# Shaping a minibinder for a DUF218 domain-containing protein

The target is a DUF218 domain-containing protein from Candidatus Nealsonbacteria, and the sequence shown may be just one domain of it.

Target sequence: MLKKLKLLFECFFNWPFCCSIKPEGKVEDADVIIAPSFGQGKNDPGFSNVDIAGYIFIALMELKNLPLILQWEVESVYSSFLKGLEERPTLHTIKTHHQWWKYLDTYEMLSQAKQIMEQEGWSKPVLVAHSWHLWRAKRVLEKMGINPIIPSGLNIISFDSESTQWWTRNWLFWILREIPARLIHFKRGWI

Starting design, a 64-residue minibinder: MEKLFKKIQAKIDSFPEDEREDQAELFDIVRKYYREVKDSGSSETELRNVQHFVRVVAMILMRQ

Computed backbone of the complex, before any changes:
Amino acid sequence: MLKKLKLLFECFFNWPFCCSIKPEGKVEDADVIIAPSFGQGKNDPGFSNVDIAGYIFIALMELKNLPLILQWEVESVYSSFLKGLEERPTLHTIKTHHQWWKYLDTYEMLSQAKQIMEQEGWSKPVLVAHSWHLWRAKRVLEKMGINPIIPSGLNIISFDSESTQWWTRNWLFWILREIPARLIHFKRGWI
Amino acid sequence: MEKLFKKIQAKIDSFPEDEREDQAELFDIVRKYYREVKDSGSSETELRNVQHFVRVVAMILMRQ
Repeated sequence: MLKKLKLLFECFFNWPFCCSIKPEGKVEDADVIIAPSFGQGKNDPGFSNVDIAGYIFIALMELKNLPLILQWEVESVYSSFLKGLEERPTLHTIKTHHQWWKYLDTYEMLSQAKQIMEQEGWSKPVLVAHSWHLWRAKRVLEKMGINPIIPSGLNIISFDSESTQWWTRNWLFWILREIPARLIHFKRGWI
Repeated sequence: MEKLFKKIQAKIDSFPEDEREDQAELFDIVRKYYREVKDSGSSETELRNVQHFVRVVAMILMRQ
């Protein structure tokens, strides 16, 4: 009961956005990078996913040869980065829900990422996500027994005002959808 | 940081799009700038500069 009350309190009052998730762990200890997508453009991945892919390339490429598990919007940008490289990292793409008619939500994406980690023998991911998405993504992984490394500097990943996913356009729209998303995840035992 | 910012801007302004060696140098300097901004506790202006440079790098790479 105290654990549930604490989590419920954090769901509603750990609302301070990107600021409530502090960097945690050392990127040097990681064996994989996991990056969920954020938003989507009309005919492109959208600027948020460009920022996620760019963050990985600029901030994390110092850890050369880390394998990547990317949701397909991020992967589509990152694959363009790889065209000129002689050495290519191991790349796994998560494209659809295992039930093709269902939306690829955060839980499903991270469940597939866990399965890939188990198959490959990876145990310590760096979680790269939009700062405002980070709390729920981190909690999903923790519920699965995975304690991700949270890198610094994720605040360079912006909202995309042109996203076809209206809730990813700005911080206010995000809050409106994040509240029911956290409730659903909590009720289902995903966080 | 101002020194690295000006160097990056000058390279972007003079950047020959097809020169791989110049691309690699630009990327390394952008990484250096990012690390300095990260270590200094970043102002809003410095954050916007990092975002801009990351997008420039991404756009160069996507043209390939």

The target's site combines a greasy helical surface, including Phe47, Phe57, Ile58, Val77 and Phe81, with the acidic Asp51 and a stretch from Asn155 to Ser158. The binder meets it with its second and third helices.

Every structure here is a computed model, and every binding outcome is a prediction rather than a measurement. Each candidate is made from, and compared with, the best design so far, called the current lead.

## 1. Q51R

The binder's Gln51, in helix 3, lies against the target's Ile156 and hydrogen-bonds to its backbone. Does Q51R increase predicted binding, decrease it or leave it unchanged?

Result: It decreases sharply, and no reliable bound arrangement emerges. Arginine is longer and charged, so it may not fit where glutamine reaches the backbone.

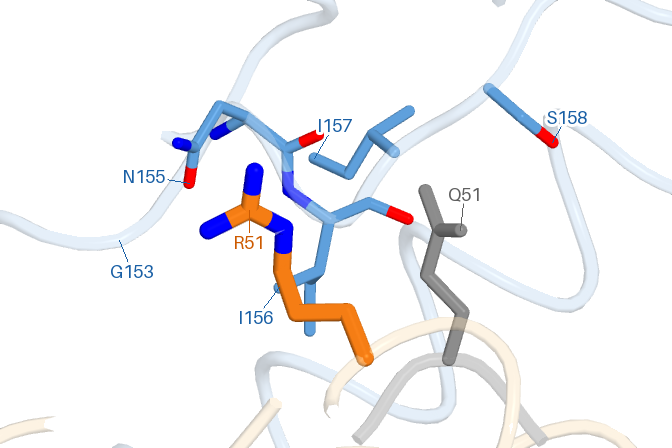
Q51R overlaid on the lead's pose near target Asn155, Ile156 and Ser158, with the old side chain gray, the new one orange and target residues blue. Dashes in these pictures mark polar contacts in a single prediction; the description keeps to bonds found in a majority of the models.

## 2. R31M + K38L + M62Y

In binder helix 2, Arg31 bonds to the backbone of target Phe57 and touches Ile58, while Lys38 rests on Ser152. In helix 3, Met62 contacts target Val77 and Ser80. Would these mutations hurt binding?

Result: Yes, they are predicted to hurt badly, leaving the binder's placement uncertain. Methionine cannot donate arginine's hydrogen bond and tyrosine adds bulk, but no single mutation can be blamed here.

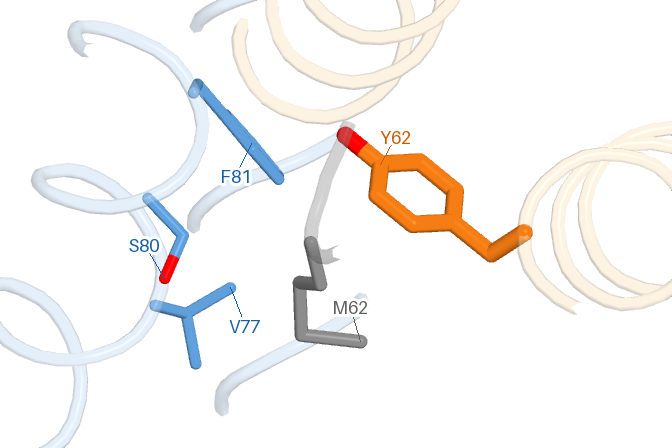
M62Y overlaid on the lead's pose beside target Val77, Ser80 and Phe81.

## 3. L47A

Leu47, in binder helix 3, nestles against the target's Asn155 and Ile156. If L47A were the only difference from the current lead, would binding stay the same?

Result: No, it is expected to fall steeply, with no dependable complex. Alanine is probably too short to cover Ile156, and may also support the binder's own fold less well.

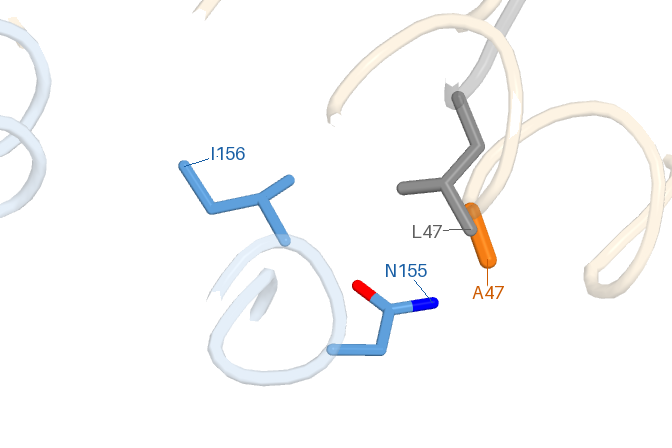
L47A overlaid on the lead's pose next to target Asn155 and Ile156.

## 4. L61Q

Near the end of binder helix 3, Leu61 sits against the target's Phe57 and Phe81. Does L61Q undermine what the current lead does well?

Result: Yes, predicted binding weakens, and the docking becomes doubtful. Glutamine is similar in size but polar, and aromatic rings likely give its amide little in return for shedding water.

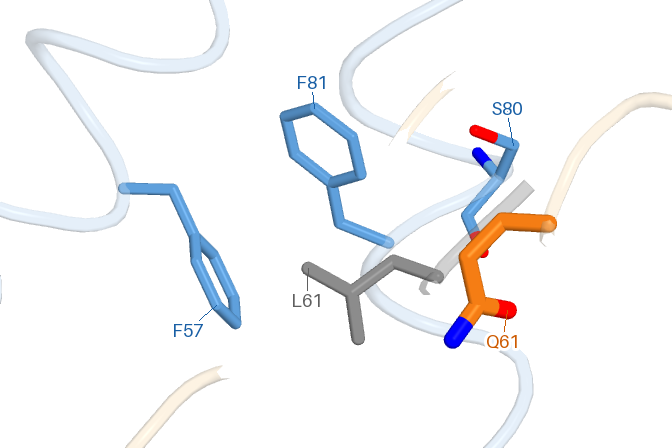
L61Q among target Phe57, Ser80 and Phe81.

## 5. R55E

Arg55, in binder helix 3, forms a salt bridge with target Asp51, hydrogen-bonds to Ser158 and leans on Phe47. Would you keep R55E or drop it?

Result: Drop it; modelled binding suffers, and no position for the binder is convincing. The charge reversal presumably turns attraction to Asp51 into repulsion.

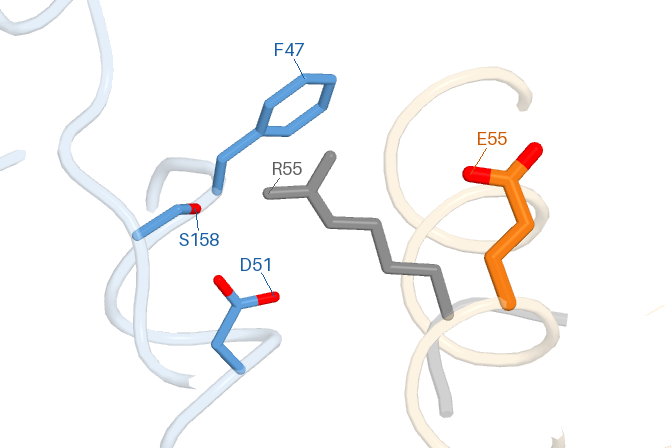
R55E with target Phe47, Asp51 and Ser158.

## 6. Q51W

Binder Gln51 touches target Ile156 and bonds to its backbone, and this time it becomes tryptophan. Does the candidate hold on as well as before?

Result: No, its predicted hold is far weaker, with no trustworthy pose. Both arginine and tryptophan are larger than glutamine, which suggests limited room or a need for the amide's particular geometry.

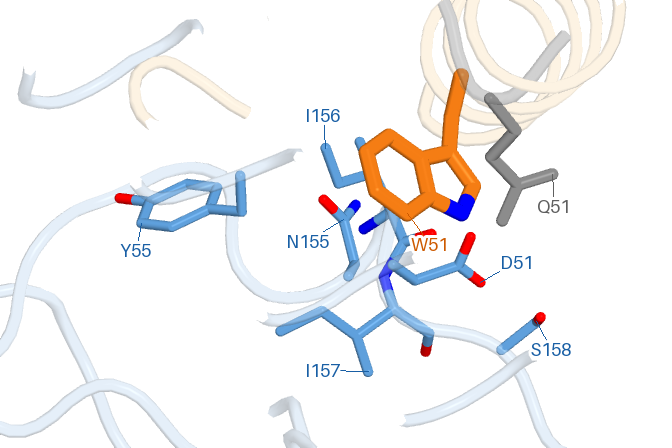
Q51W overlaid on the lead's pose near target Asp51, Tyr55, Ile156 and Ser158.

## 7. R20F

Arg20, in binder helix 2, contacts the target's loop residue Gly84 and hydrogen-bonds to its backbone. Does R20F raise predicted binding, lower it or make no difference?

Result: It lowers it, and the complex is poorly defined. Phenylalanine cannot supply that hydrogen bond, and a glycine probably offers its ring little to grip.

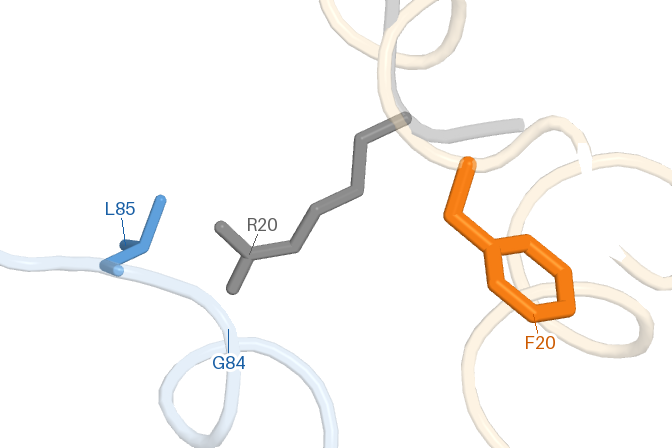
R20F overlaid on the lead's pose by target Gly84 and Leu85.

## 8. R35N + L47V + M62L

Arg35, in binder helix 2, only grazes target Glu62. The binder's Leu47 contacts Asn155 and Ile156, and its Met62 contacts Val77 and Ser80. Would this combination hurt binding?

Result: Yes, a large loss is predicted, and the binder finds no clear seat. Valine, like alanine, shortens position 47 and could be responsible, though the other mutations may contribute.

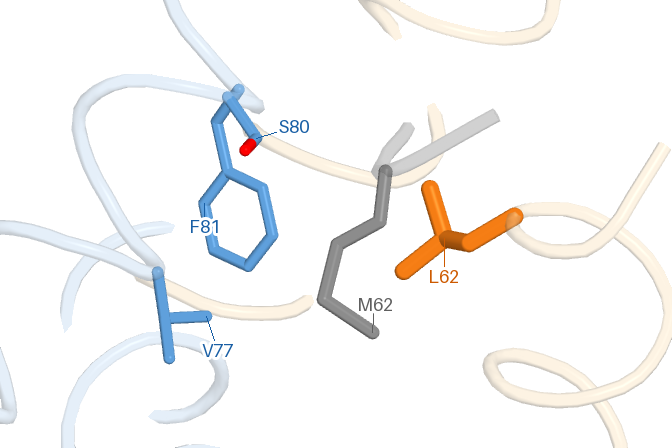
M62L overlaid on the lead's pose near target Val77, Ser80 and Phe81.

## 9. V30I

Val30, in binder helix 2, presses against the target's Ile58. With V30I as the only difference, would binding remain the same?

Result: No, it is predicted to increase greatly, and this candidate becomes the current lead.

Ile30 still meets Ile58. Binder Phe27 gains contact with target Ile58 and Phe81, and binder Arg31 now lies against Phe57. In exchange, the binder loses Tyr34's hydrogen bond to Ser152, Leu47's packing with Asn155 and Gln51's packing with Ile156. The extra carbon may fill a gap and settle helix 2 more snugly on the greasy surface.

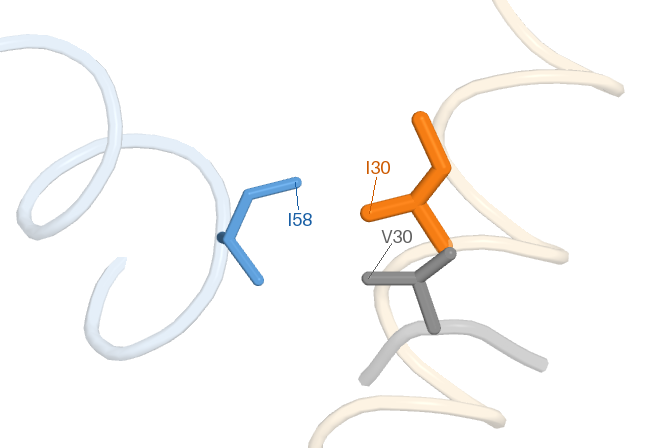
V30I against target Ile58.

## 10. Q51R

In the current lead, which carries Ile30, binder Gln51 hydrogen-bonds to target Asp51, Ser158 and the Ile156 backbone. Does Q51R undermine this lead?

Result: Yes, severely, according to the prediction, which again gives no credible docking. A nearby aspartate might seem to invite arginine, but the compact amide apparently suits this polar network better.

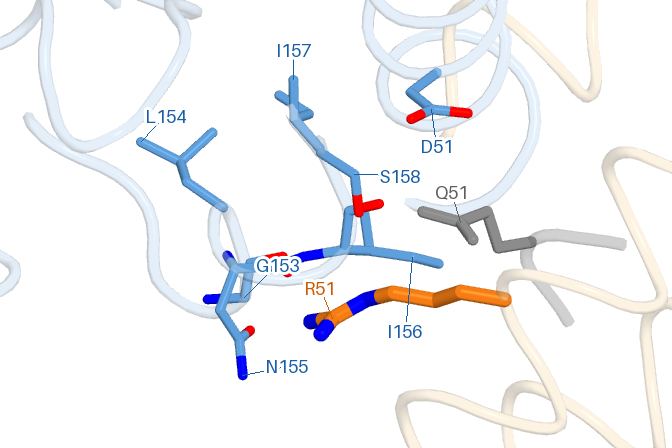
Q51R overlaid on the lead's pose near target Asp51, Ile156 and Ser158.

## 11. Q23L + Q51R + M62L

Gln23, in binder helix 2, bonds to the backbone of target Phe81. Binder Gln51 links Asp51, Ile156 and Ser158, while binder Met62 now touches Pro45 and Val77. Would you keep this candidate or drop it?

Result: Drop it; predicted binding suffers greatly. The binder adopts a different pose, with Leu23 on target Met61 and neither Arg51 nor Leu62 in lasting contact. Q51R is the natural suspect, given its large effect alone.

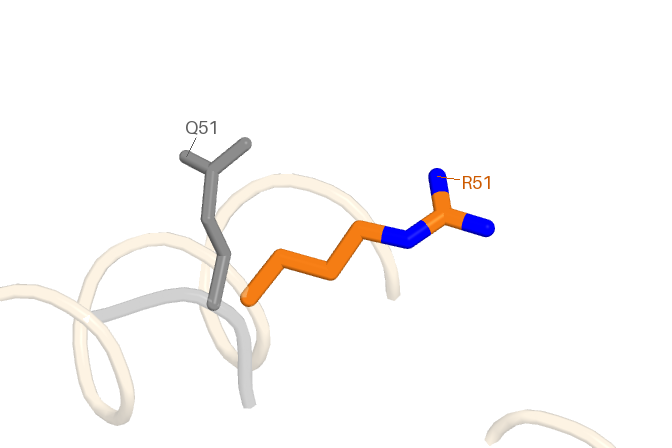
Q51R with the old binder overlaid on the new pose, where no target residue is near enough to draw.

## 12. F5K + E17A + M62L

The binder's Phe5, in helix 1, and Glu17, in a loop, have no consistent contact with the target. Its Met62 lies on target Pro45 and Val77. Does this candidate hold on as well as before?

Result: Yes, and it is predicted to hold better. All three mutations pass into the current lead alongside V30I.

Lys5 and Ala17 still make no steady target contact, and Leu62 keeps methionine's partners. Binder Met59 gains contact with target Asp44, while binder Leu61 loses a backbone hydrogen bond to Lys83. The less flexible leucine may suit this nonpolar patch, but the contacts do not reveal which mutation helps. M62L also appears in candidates 8 and 11, so their losses may stem from its companions.

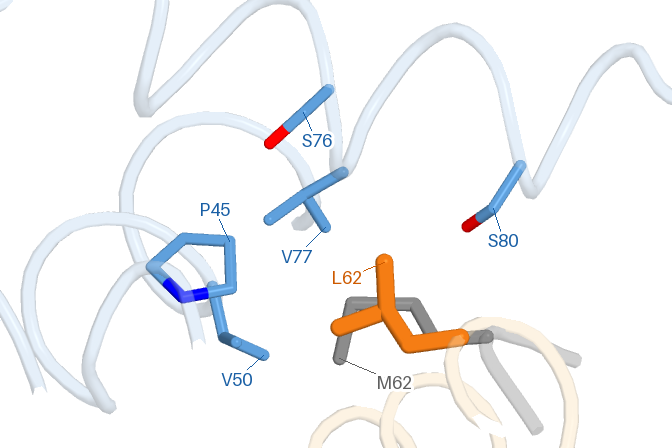
M62L near target Pro45, Val50, Ser76, Val77 and Ser80.

## 13. R31L + L47E + Q64D

Binder Arg31 bonds to the backbone of target Phe57 and lies across Phe57, Ile58 and Met61. Binder Leu47 now only brushes Asn155 and Ile156, and the terminal Gln64 skims Lys83. Is predicted binding increased, decreased or unchanged?

Result: It is greatly decreased, with no settled pose. Losing Arg31's hydrogen bond or putting a charge at position 47 could each be costly, but their effects are not separated.

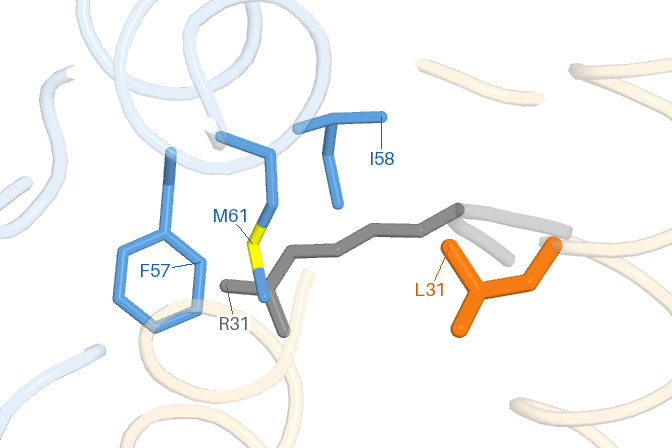
R31L overlaid on the lead's pose by target Phe57, Ile58 and Met61.

## 14. I30L + R48N + R55Y

Binder Ile30 contacts target Ile58. In helix 3, Arg48 hydrogen-bonds to target Ser158 and the Asn155 backbone, while Arg55 pairs with Asp51 and rests on the target's Phe47 and Val50. Would these mutations hurt binding?

Result: Yes, they are expected to hurt considerably, and the bound geometry is unclear. Tyrosine cannot form the salt bridge, asparagine has less reach and leucine branches differently from isoleucine. Any of these could matter.

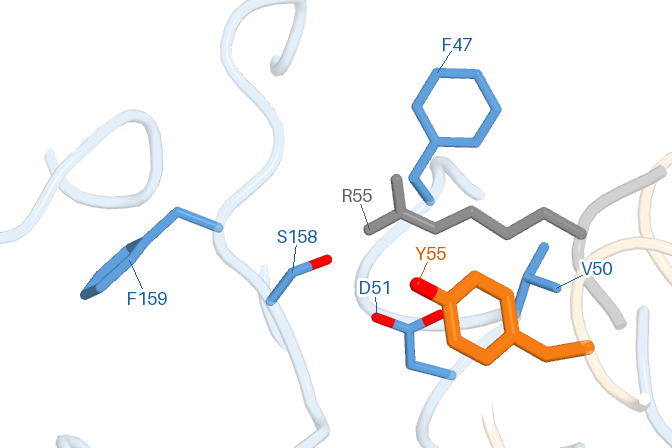
R55Y near target Phe47, Val50, Asp51, Ser158 and Phe159.

## 15. R31M

Binder Arg31 combines a hydrogen bond to the target's Phe57 backbone with packing along Phe57, Ile58 and Met61. If R31M were the only difference, would binding stay the same?

Result: No, computed binding drops steeply, and the binder cannot be placed reliably. Methionine offers a long greasy chain, so the missing piece is probably arginine's charged, hydrogen-bonding tip. That could also help explain candidates 2 and 13.

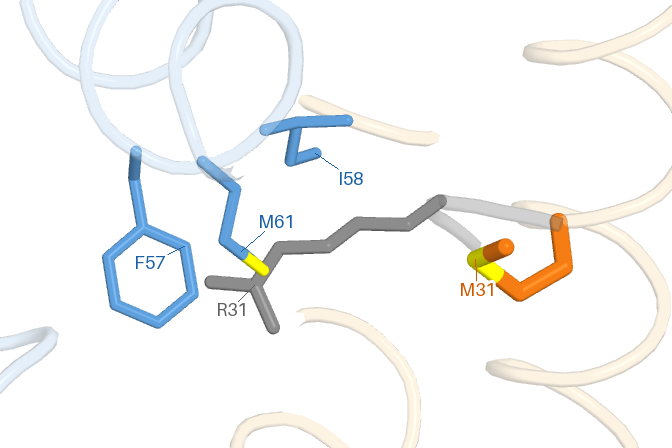
R31M alongside target Phe57, Ile58 and Met61.

## 16. V54F

Val54, in binder helix 3, makes only light contact with the target's Val50, Gly54, Ile58 and Phe81. Does V54F undermine the current lead?

Result: Yes, the predicted damage is large, and no well-defined complex forms. Light contact need not mean spare room: the ring probably wedges the binder away from the target helix at Gly54.

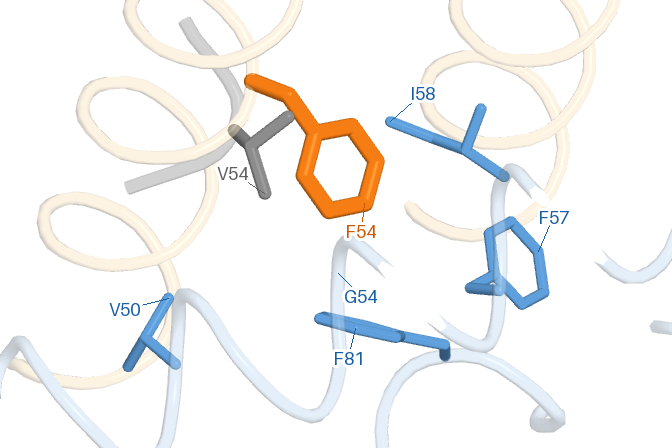
V54F among target Val50, Gly54, Phe57, Ile58 and Phe81.

## 17. R48E + R55Y + Q64E

Binder Arg48 bonds to target Asn155 and Ser158, binder Arg55 bridges to Asp51, and binder Gln64 hardly reaches Lys83. Would you keep this candidate or drop it?

Result: Drop it; binding is predicted to suffer heavily, and the pose is uncertain. Removing both arginines while adding acids plausibly disfavors the region around Asp51, although individual contributions remain unknown.

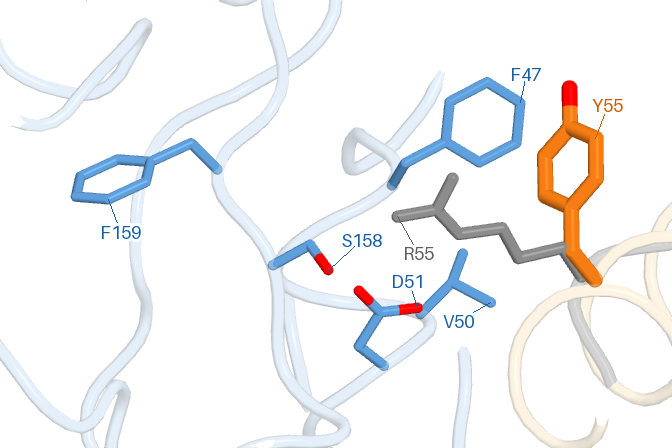
R55Y overlaid on the lead's pose near target Phe47, Val50, Asp51 and Ser158.

## The final design

The best design overall is candidate 12, carrying F5K + E17A + V30I + M62L. Its modelled interface is confident, and its predicted binding is far better than the starting design's.

Final sequence: MEKLKKKIQAKIDSFPADEREDQAELFDIIRKYYREVKDSGSSETELRNVQHFVRVVAMILLRQ

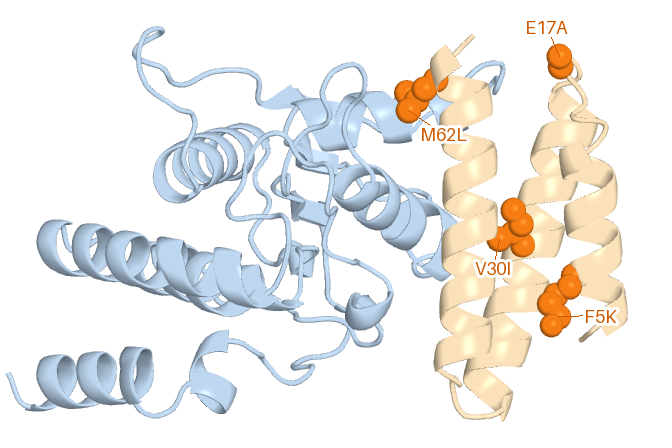
The whole final complex, with the target pale blue, the binder pale orange and side chains that differ from the start as orange spheres.

## What this target wants

The predictions favor closely fitted nonpolar side chains over the target's greasy surface. The clearest gain comes from isoleucine at binder position 30, against target Ile58. Binder Phe27, Tyr34, Ala58 and Leu61 extend that coverage, and Leu62 fits against Pro45 and Val77, though its benefit is never isolated. Position 54 appears to need a small side chain, and position 47 fares best as leucine despite its light final contact.

They also favor precise polar partners on the binder: Arg31 for the target's Phe57 backbone, Gln51 for Asp51, Ile156 and Ser158, and Arg55 for the salt bridge to Asp51. Arg20 is preferred to phenylalanine beside target Gly84. Arg48 looks useful near Asn155 and Ser158, but is changed only in combinations.

The models argue against extra bulk at binder positions 51 and 54, shortening 47, a polar amide at 61, an acid at 55, and trading the arginine at 20 or 31 for a purely greasy side chain.